The binder covers a largely hydrophobic surface on a bacterial glycosyltransferase subfamily 4-like N-terminal domain-containing protein. Its first strand lies along a target strand, while its helix rests against neighboring helices, strands and loops. Every structure and outcome described here is computed, and none is measured.

Target: MGILPWLEETVRASDSSGKVCVMTSVHPPFDPRIFHKEAQTLVQAGYEVVLIAPHDKESENVDGVHIIGLPRYKRRFYRPLNWWRILRVALRQKADVYHFHDPELLPIGLWLQWWTGKPVVYDVHETLS

Starting 63-residue minibinder: ERGLAILVYVEEDGELYARFEFRGASRRVVERIVRYLRALFGYEVEAREDDDGYYLTVRLPAR

Mutations always refer to the binder. Each variant is built on and compared with the working design, the best so far, initially the starting sequence.

## Variant 1

The pair p.Gly3Gln and p.Tyr36Arg is predicted to be deleterious, and the complex cannot be modelled reliably. In the working design, the backbone of loop residue Gly3 hydrogen-bonds to target Gln113. Helix residue Tyr36 sits against target Val20, Leu42, Tyr47, Val97, His99 and Val121, and hydrogen-bonds to His99. A charged arginine plausibly suits this mostly nonpolar pocket poorly.

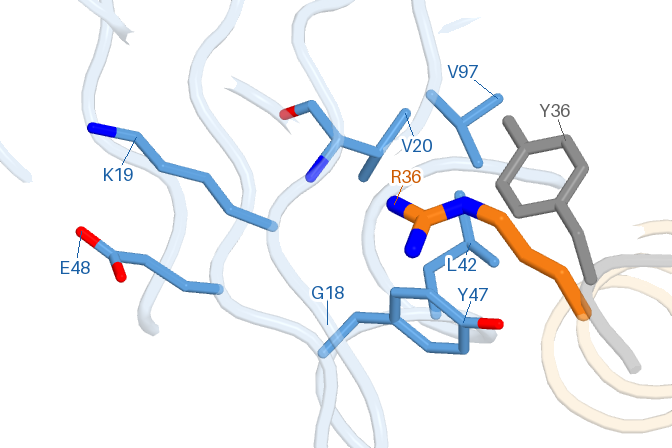
The p.Tyr36Arg site near target Val20, Leu42 and Tyr47, overlaid on the earlier pose, with the old side chain gray, the new orange and target residues blue. Here and below, any dashes link polar atoms that lie close in one sampled model; the text follows the consensus of the predictions, so the two can differ.

## Variant 2

With p.Ile6Asn and p.Val8Ala, predicted affinity is lower. These first-strand positions originally contact target Tyr122 and Val124, respectively. Polar asparagine and small alanine both offer less hydrophobic surface, which may be why no dependable pose emerges.

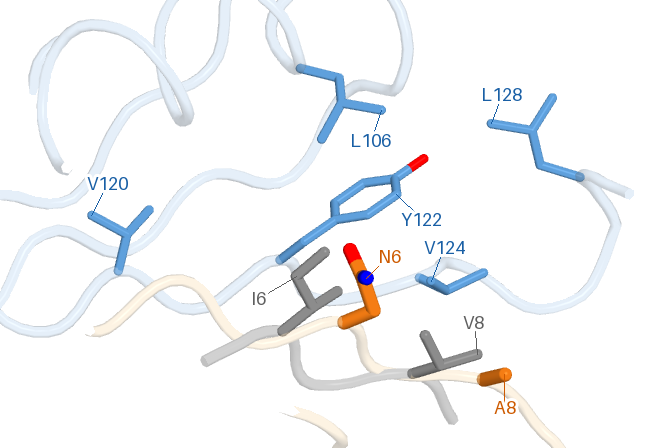
The p.Ile6Asn and p.Val8Ala sites with target Tyr122 and Val124.

## Variant 3

The calculation disfavors p.Arg2Lys, p.Leu40Thr and p.Glu46Gln together, leaving the binder's placement uncertain. Binder Arg2 only grazes target Gln113, and strand residue Glu46 touches target Gly2. Helix residue Leu40 lies against target Glu38 and Leu42, where the shorter, more polar threonine may fit less well.

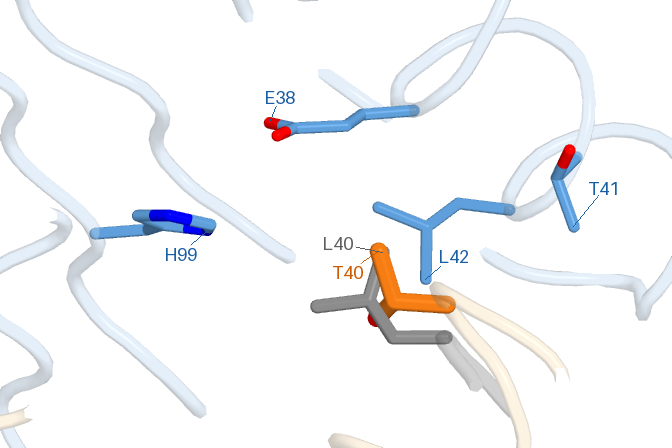
The p.Leu40Thr site with target Glu38, Thr41 and Leu42.

## Variant 4

The modelled interaction gets weaker with p.Arg35Glu, p.Leu40Phe and p.Arg63Gln, again without a trustworthy pose. Helix residue Arg35 originally contacts target Val11 and Ser14, while terminal Arg63 brushes target Lys37. Both a smaller and a larger replacement for binder Leu40 now accompany losses, suggesting a size preference, though neither is tested alone.

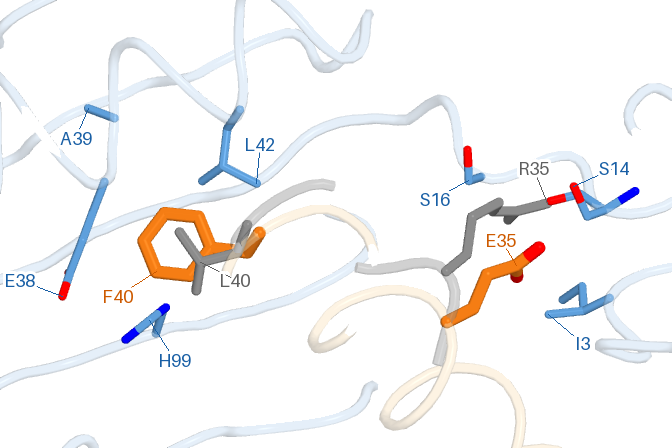
The p.Arg35Glu and p.Leu40Phe sites with target Ser14, Glu38 and Leu42.

## Variant 5

Combining p.Leu7Tyr and p.Arg38Tyr is predicted to be deleterious. Strand residue Leu7 originally rests on target Val121, and helix residue Arg38 forms a salt bridge with target Glu8. Tyrosine cannot supply that charge and may crowd the strand, but the pose is too uncertain to tell.

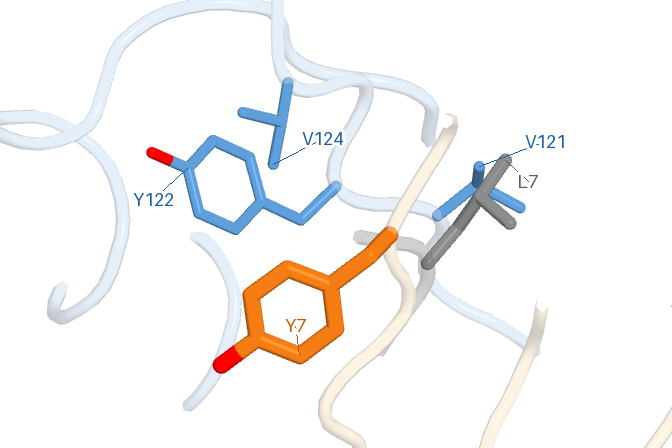
The p.Leu7Tyr site with target Val121, Tyr122 and Val124.

## Variant 6

Predicted affinity falls with p.Gly3Leu, p.Tyr36Arg and p.Arg63Asp, and no convincing pose is found. As in variant 1, arginine replaces the aromatic ring beside target His99. Both variants also remove the binder's flexible Gly3, so the two possible causes remain entangled.

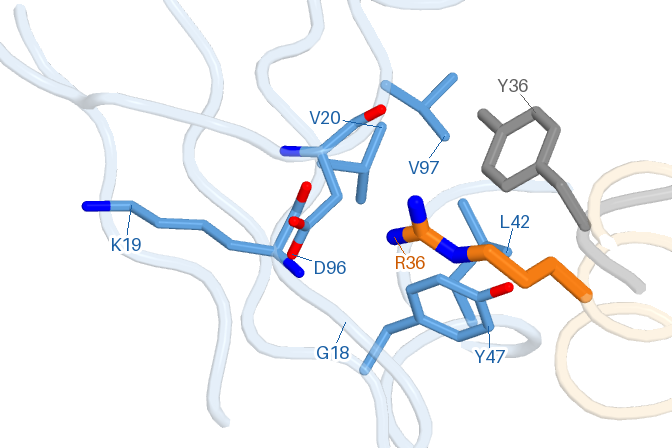
The p.Tyr36Arg site near target Val20, Tyr47 and Asp96, overlaid on the earlier pose.

## Variant 7

The set p.Val34Tyr, p.Arg35Pro and p.Arg63Gln is predicted to be neutral. On the binder helix, Tyr34 keeps valine's contacts with target Leu7 and Val11 and adds a hydrogen bond to target Glu8. Pro35 touches target Thr10 and Val11, and Gln63 makes no lasting contact. Elsewhere, binder Gly3 gains a backbone bond to target Val120 while binder Tyr9 loses its bond to target Asp123, so gains and losses may cancel. The working design is unchanged.

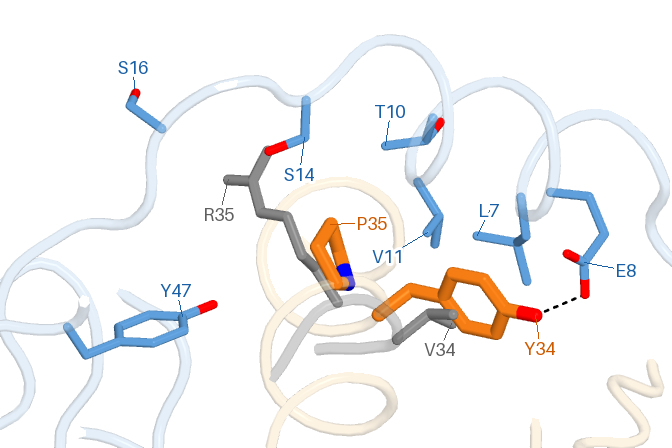
The p.Val34Tyr and p.Arg35Pro sites with target Leu7, Glu8, Thr10 and Val11.

## Variant 8

With p.Glu1Gln, p.Glu31Ala and p.Arg35Pro, the modelled interaction gets much stronger. Gln1 now grazes target Gln113, helix residue Ala31 keeps the contact with target Thr10, and Pro35 retains target Val11 while trading Ser14 for Ser16. Binder Arg32 gains hydrogen bonds to target Tyr47 and the Ser17 backbone, and binder Glu11 gains a backbone bond to target Leu128, although contacts with target Tyr122 and Asp123 are lost.

Compact side chains may let the helix settle better. Proline also appears in the neutral variant 7, so it cannot simply take the credit. All three mutations enter the working design.

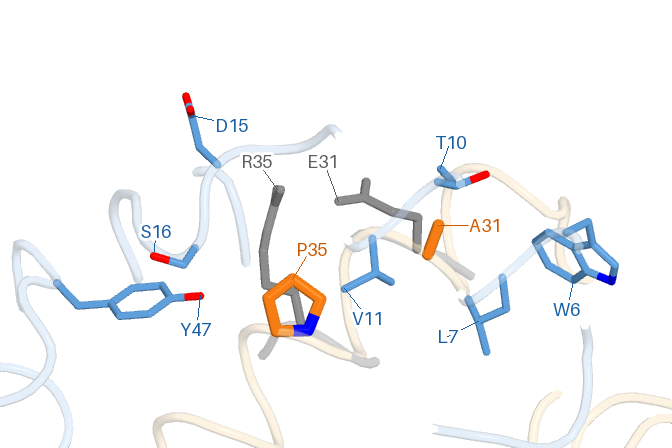
The p.Glu31Ala and p.Arg35Pro sites with target Thr10, Val11 and Ser16.

## Variant 9

The calculation favors p.Val10Phe, p.Leu16Ile and p.Leu37Ala. Strand residue Phe10 only brushes target Leu128, as valine does, while Ile16 in the next strand and Ala37 in the helix make no persistent target contact. Binder Tyr9 gains a hydrogen bond to target Glu38 but loses those to target Arg33 and Leu128. The contacts do not explain the gain, which might arise within the binder's fold. All three are carried forward.

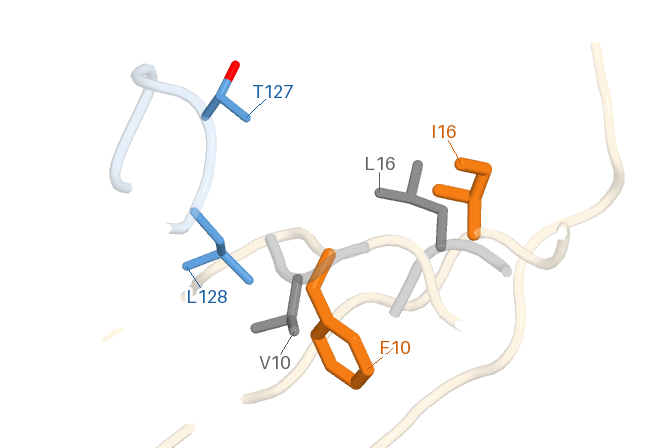
The p.Val10Phe and p.Leu16Ile sites with target Thr127 and Leu128.

## Variant 10

Predicted affinity is lower with p.Val8Trp, p.Arg32His and p.Ala47Val. Trp8 contacts target Thr127 instead of Val124. His32 still touches target Pro119 but loses arginine's bonds to target Ser17 and Tyr47, perhaps for lack of reach. Strand residue Val47 meets target Leu7, giving up alanine's contact with target Leu4 and backbone bond to target Ile3. Any of these changes could contribute.

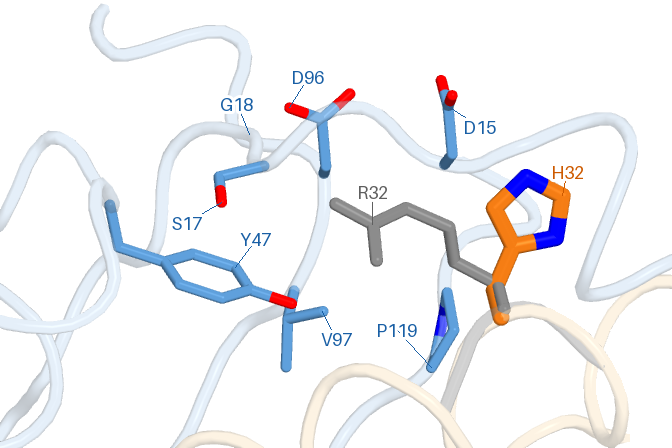
The p.Arg32His site with target Ser17, Tyr47 and Pro119.

## Variant 11

Together, p.Tyr9Gln, p.Tyr36Met and p.Ala39Leu are predicted to be strongly deleterious. Strand residue Gln9 only skims target Arg33 and lacks tyrosine's bond to target Glu38. Met36 keeps target Val20, Leu42 and Val97 but loses Tyr47 and His99, suggesting that hydrophobicity alone cannot replace a ring bearing a hydroxyl. Helix residue Leu39 adds target Ala45 to its Tyr47 contact, evidently without compensating.

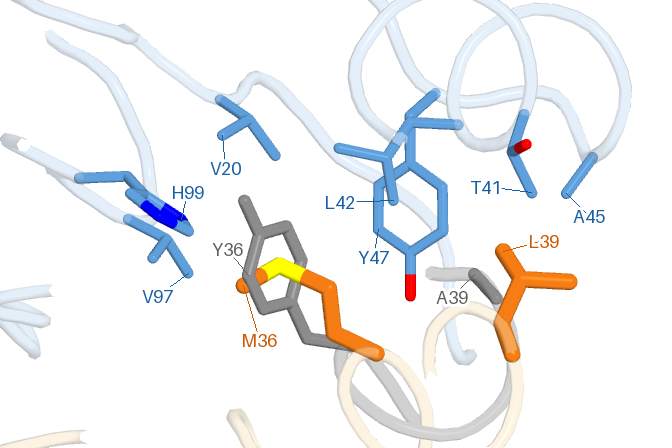
The p.Tyr36Met and p.Ala39Leu sites with target Leu42, Ala45, Tyr47 and His99.

## Variant 12

The pair p.Val8Arg and p.Arg63Gln is predicted to be beneficial. Arg8 preserves the contact with target Val124 and adds a salt bridge to target Glu126, as befits a long aliphatic stem with a positive tip. Position 63 has no stable contact before or after, making Arg8 the likelier contributor. The gain comes despite losing the bond between binder Tyr9 and target Glu38. Both mutations join the working design.

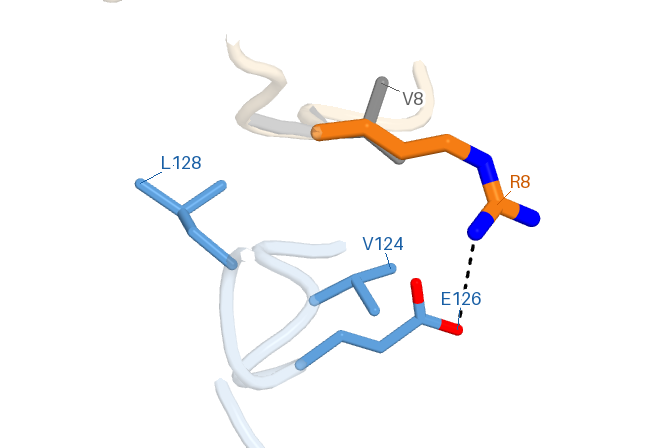
The p.Val8Arg site with target Val124, Glu126 and Leu128.

## Variant 13

The modelled interaction gets much weaker with p.Tyr9Met and p.Ala39Lys. Met9 loses tyrosine's contacts with target Arg33 and Leu128, and Lys39 loses alanine's contact with target Tyr47. Binder Leu4 and Val29 also leave target Leu110 and Pro119, respectively, suggesting a wider shift. Both this variant and variant 11 remove the ring at position 9 and enlarge position 39, so either could matter.

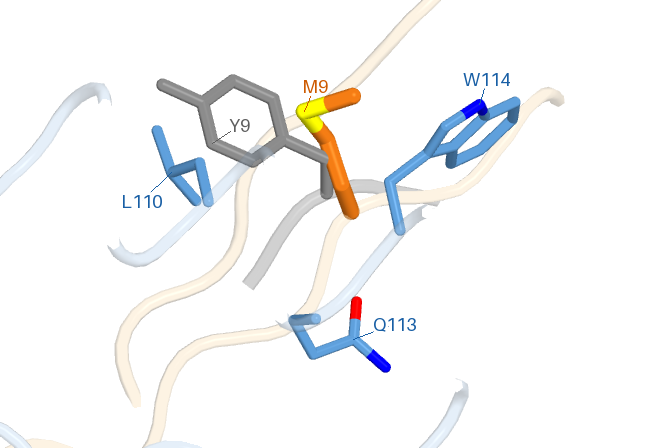
The p.Tyr9Met site with target Leu110, Gln113 and Trp114, with the old binder overlaid on the new pose.

## Variant 14

Predicted affinity is about the same with p.Val29Ile, p.Val34Tyr and p.Leu60Val. Helix residue Ile29 stays on target Pro119, Tyr34 adds target Ile3 to its Leu7 and Val11 contacts, and loop residue Val60 grazes target Lys37. Binder Tyr9 regains its bond to target Glu38, while binder Arg32 loses its bonds to target Ser17 and Tyr47. These changes may offset one another, and none of the mutations is kept.

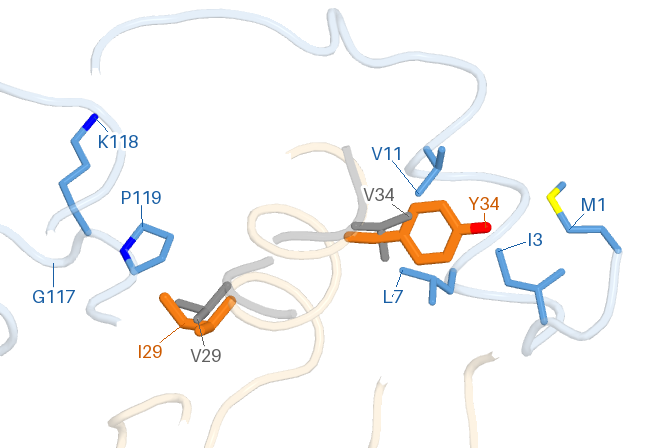
The p.Val29Ile and p.Val34Tyr sites with target Ile3, Leu7, Val11 and Pro119.

## Variant 15

The calculation strongly disfavors p.Ile33Leu, p.Tyr36Leu and p.Arg38Leu, and yields no reliable pose. In the working design's helix, Ile33 rests on target Pro119 and Arg38 only brushes target Val11. Leu36 has neither tyrosine's reach nor a hydroxyl for target His99, making it the leading suspect.

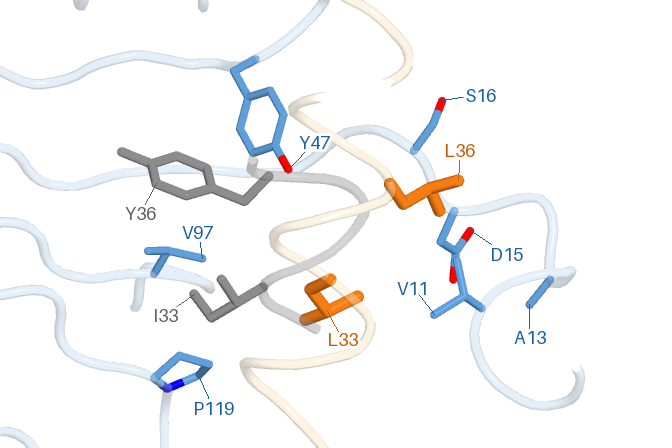
The p.Ile33Leu and p.Tyr36Leu sites with target Tyr47, Val97 and Pro119, overlaid on the earlier pose.

## Variant 16

With p.Val29Ile, p.Glu44Asp and p.Glu49Leu, predicted affinity is far lower. Ile29 still touches target Pro119, loop position 44 remains without a steady contact, and strand residue Leu49 loses glutamate's contact with target Leu4. Binder Arg32 again loses its bonds to target Ser17 and Tyr47. That loss and Ile29 also occur in the neutral variant 14, which points toward positions 44 and 49, though the contacts hardly explain so large a drop.

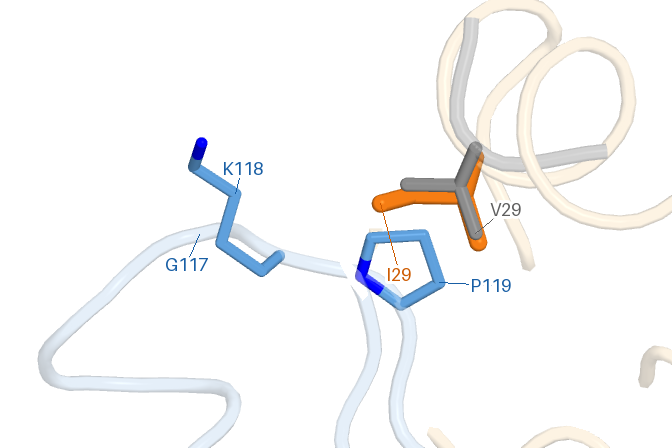
The p.Val29Ile site with target Gly117, Lys118 and Pro119.

## The final design

Variant 12 is the best overall, with a confidently modelled interface and much higher predicted affinity than the start. It carries p.Glu1Gln, p.Val8Arg, p.Val10Phe, p.Leu16Ile, p.Glu31Ala, p.Arg35Pro, p.Leu37Ala and p.Arg63Gln.

Final sequence: QRGLAILRYFEEDGEIYARFEFRGASRRVVARIVPYARALFGYEVEAREDDDGYYLTVRLPAQ

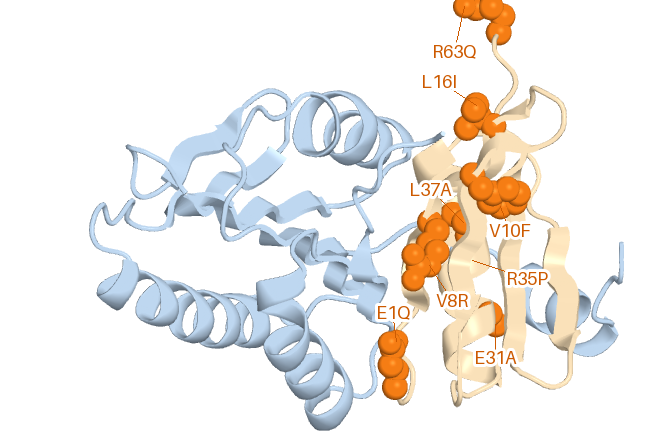
The final complex, with the target pale blue, the binder pale orange and side chains differing from the start as orange spheres.

## What the target wants

The predictions favor a binder strand that pairs through the backbones of Ala5 and Leu7 with target Val120, Tyr122 and Val124. Beside them, binder Leu4 covers target Phe100 and Leu110, a long positive side chain at position 8 reaches target Glu126, and an aromatic at position 9 meets target Arg33 and Leu128.

On the binder helix, they favor tyrosine at position 36, filling the pocket of target Val20, Leu42, Tyr47 and Val97 and bonding to His99. Around it are compact residues at 31, 35 and 39, arginine at 32, leucine at 40, and aliphatic side chains at 29 and 33 against target Pro119. Binder Ala47, Glu49 and Tyr54 cover target Leu4.

The calculations argue against replacing Tyr9 or Tyr36, enlarging Ala39, resizing Leu40, or placing alanine or tryptophan at position 8. Because every variant combines mutations, these preferences for individual positions remain inferences.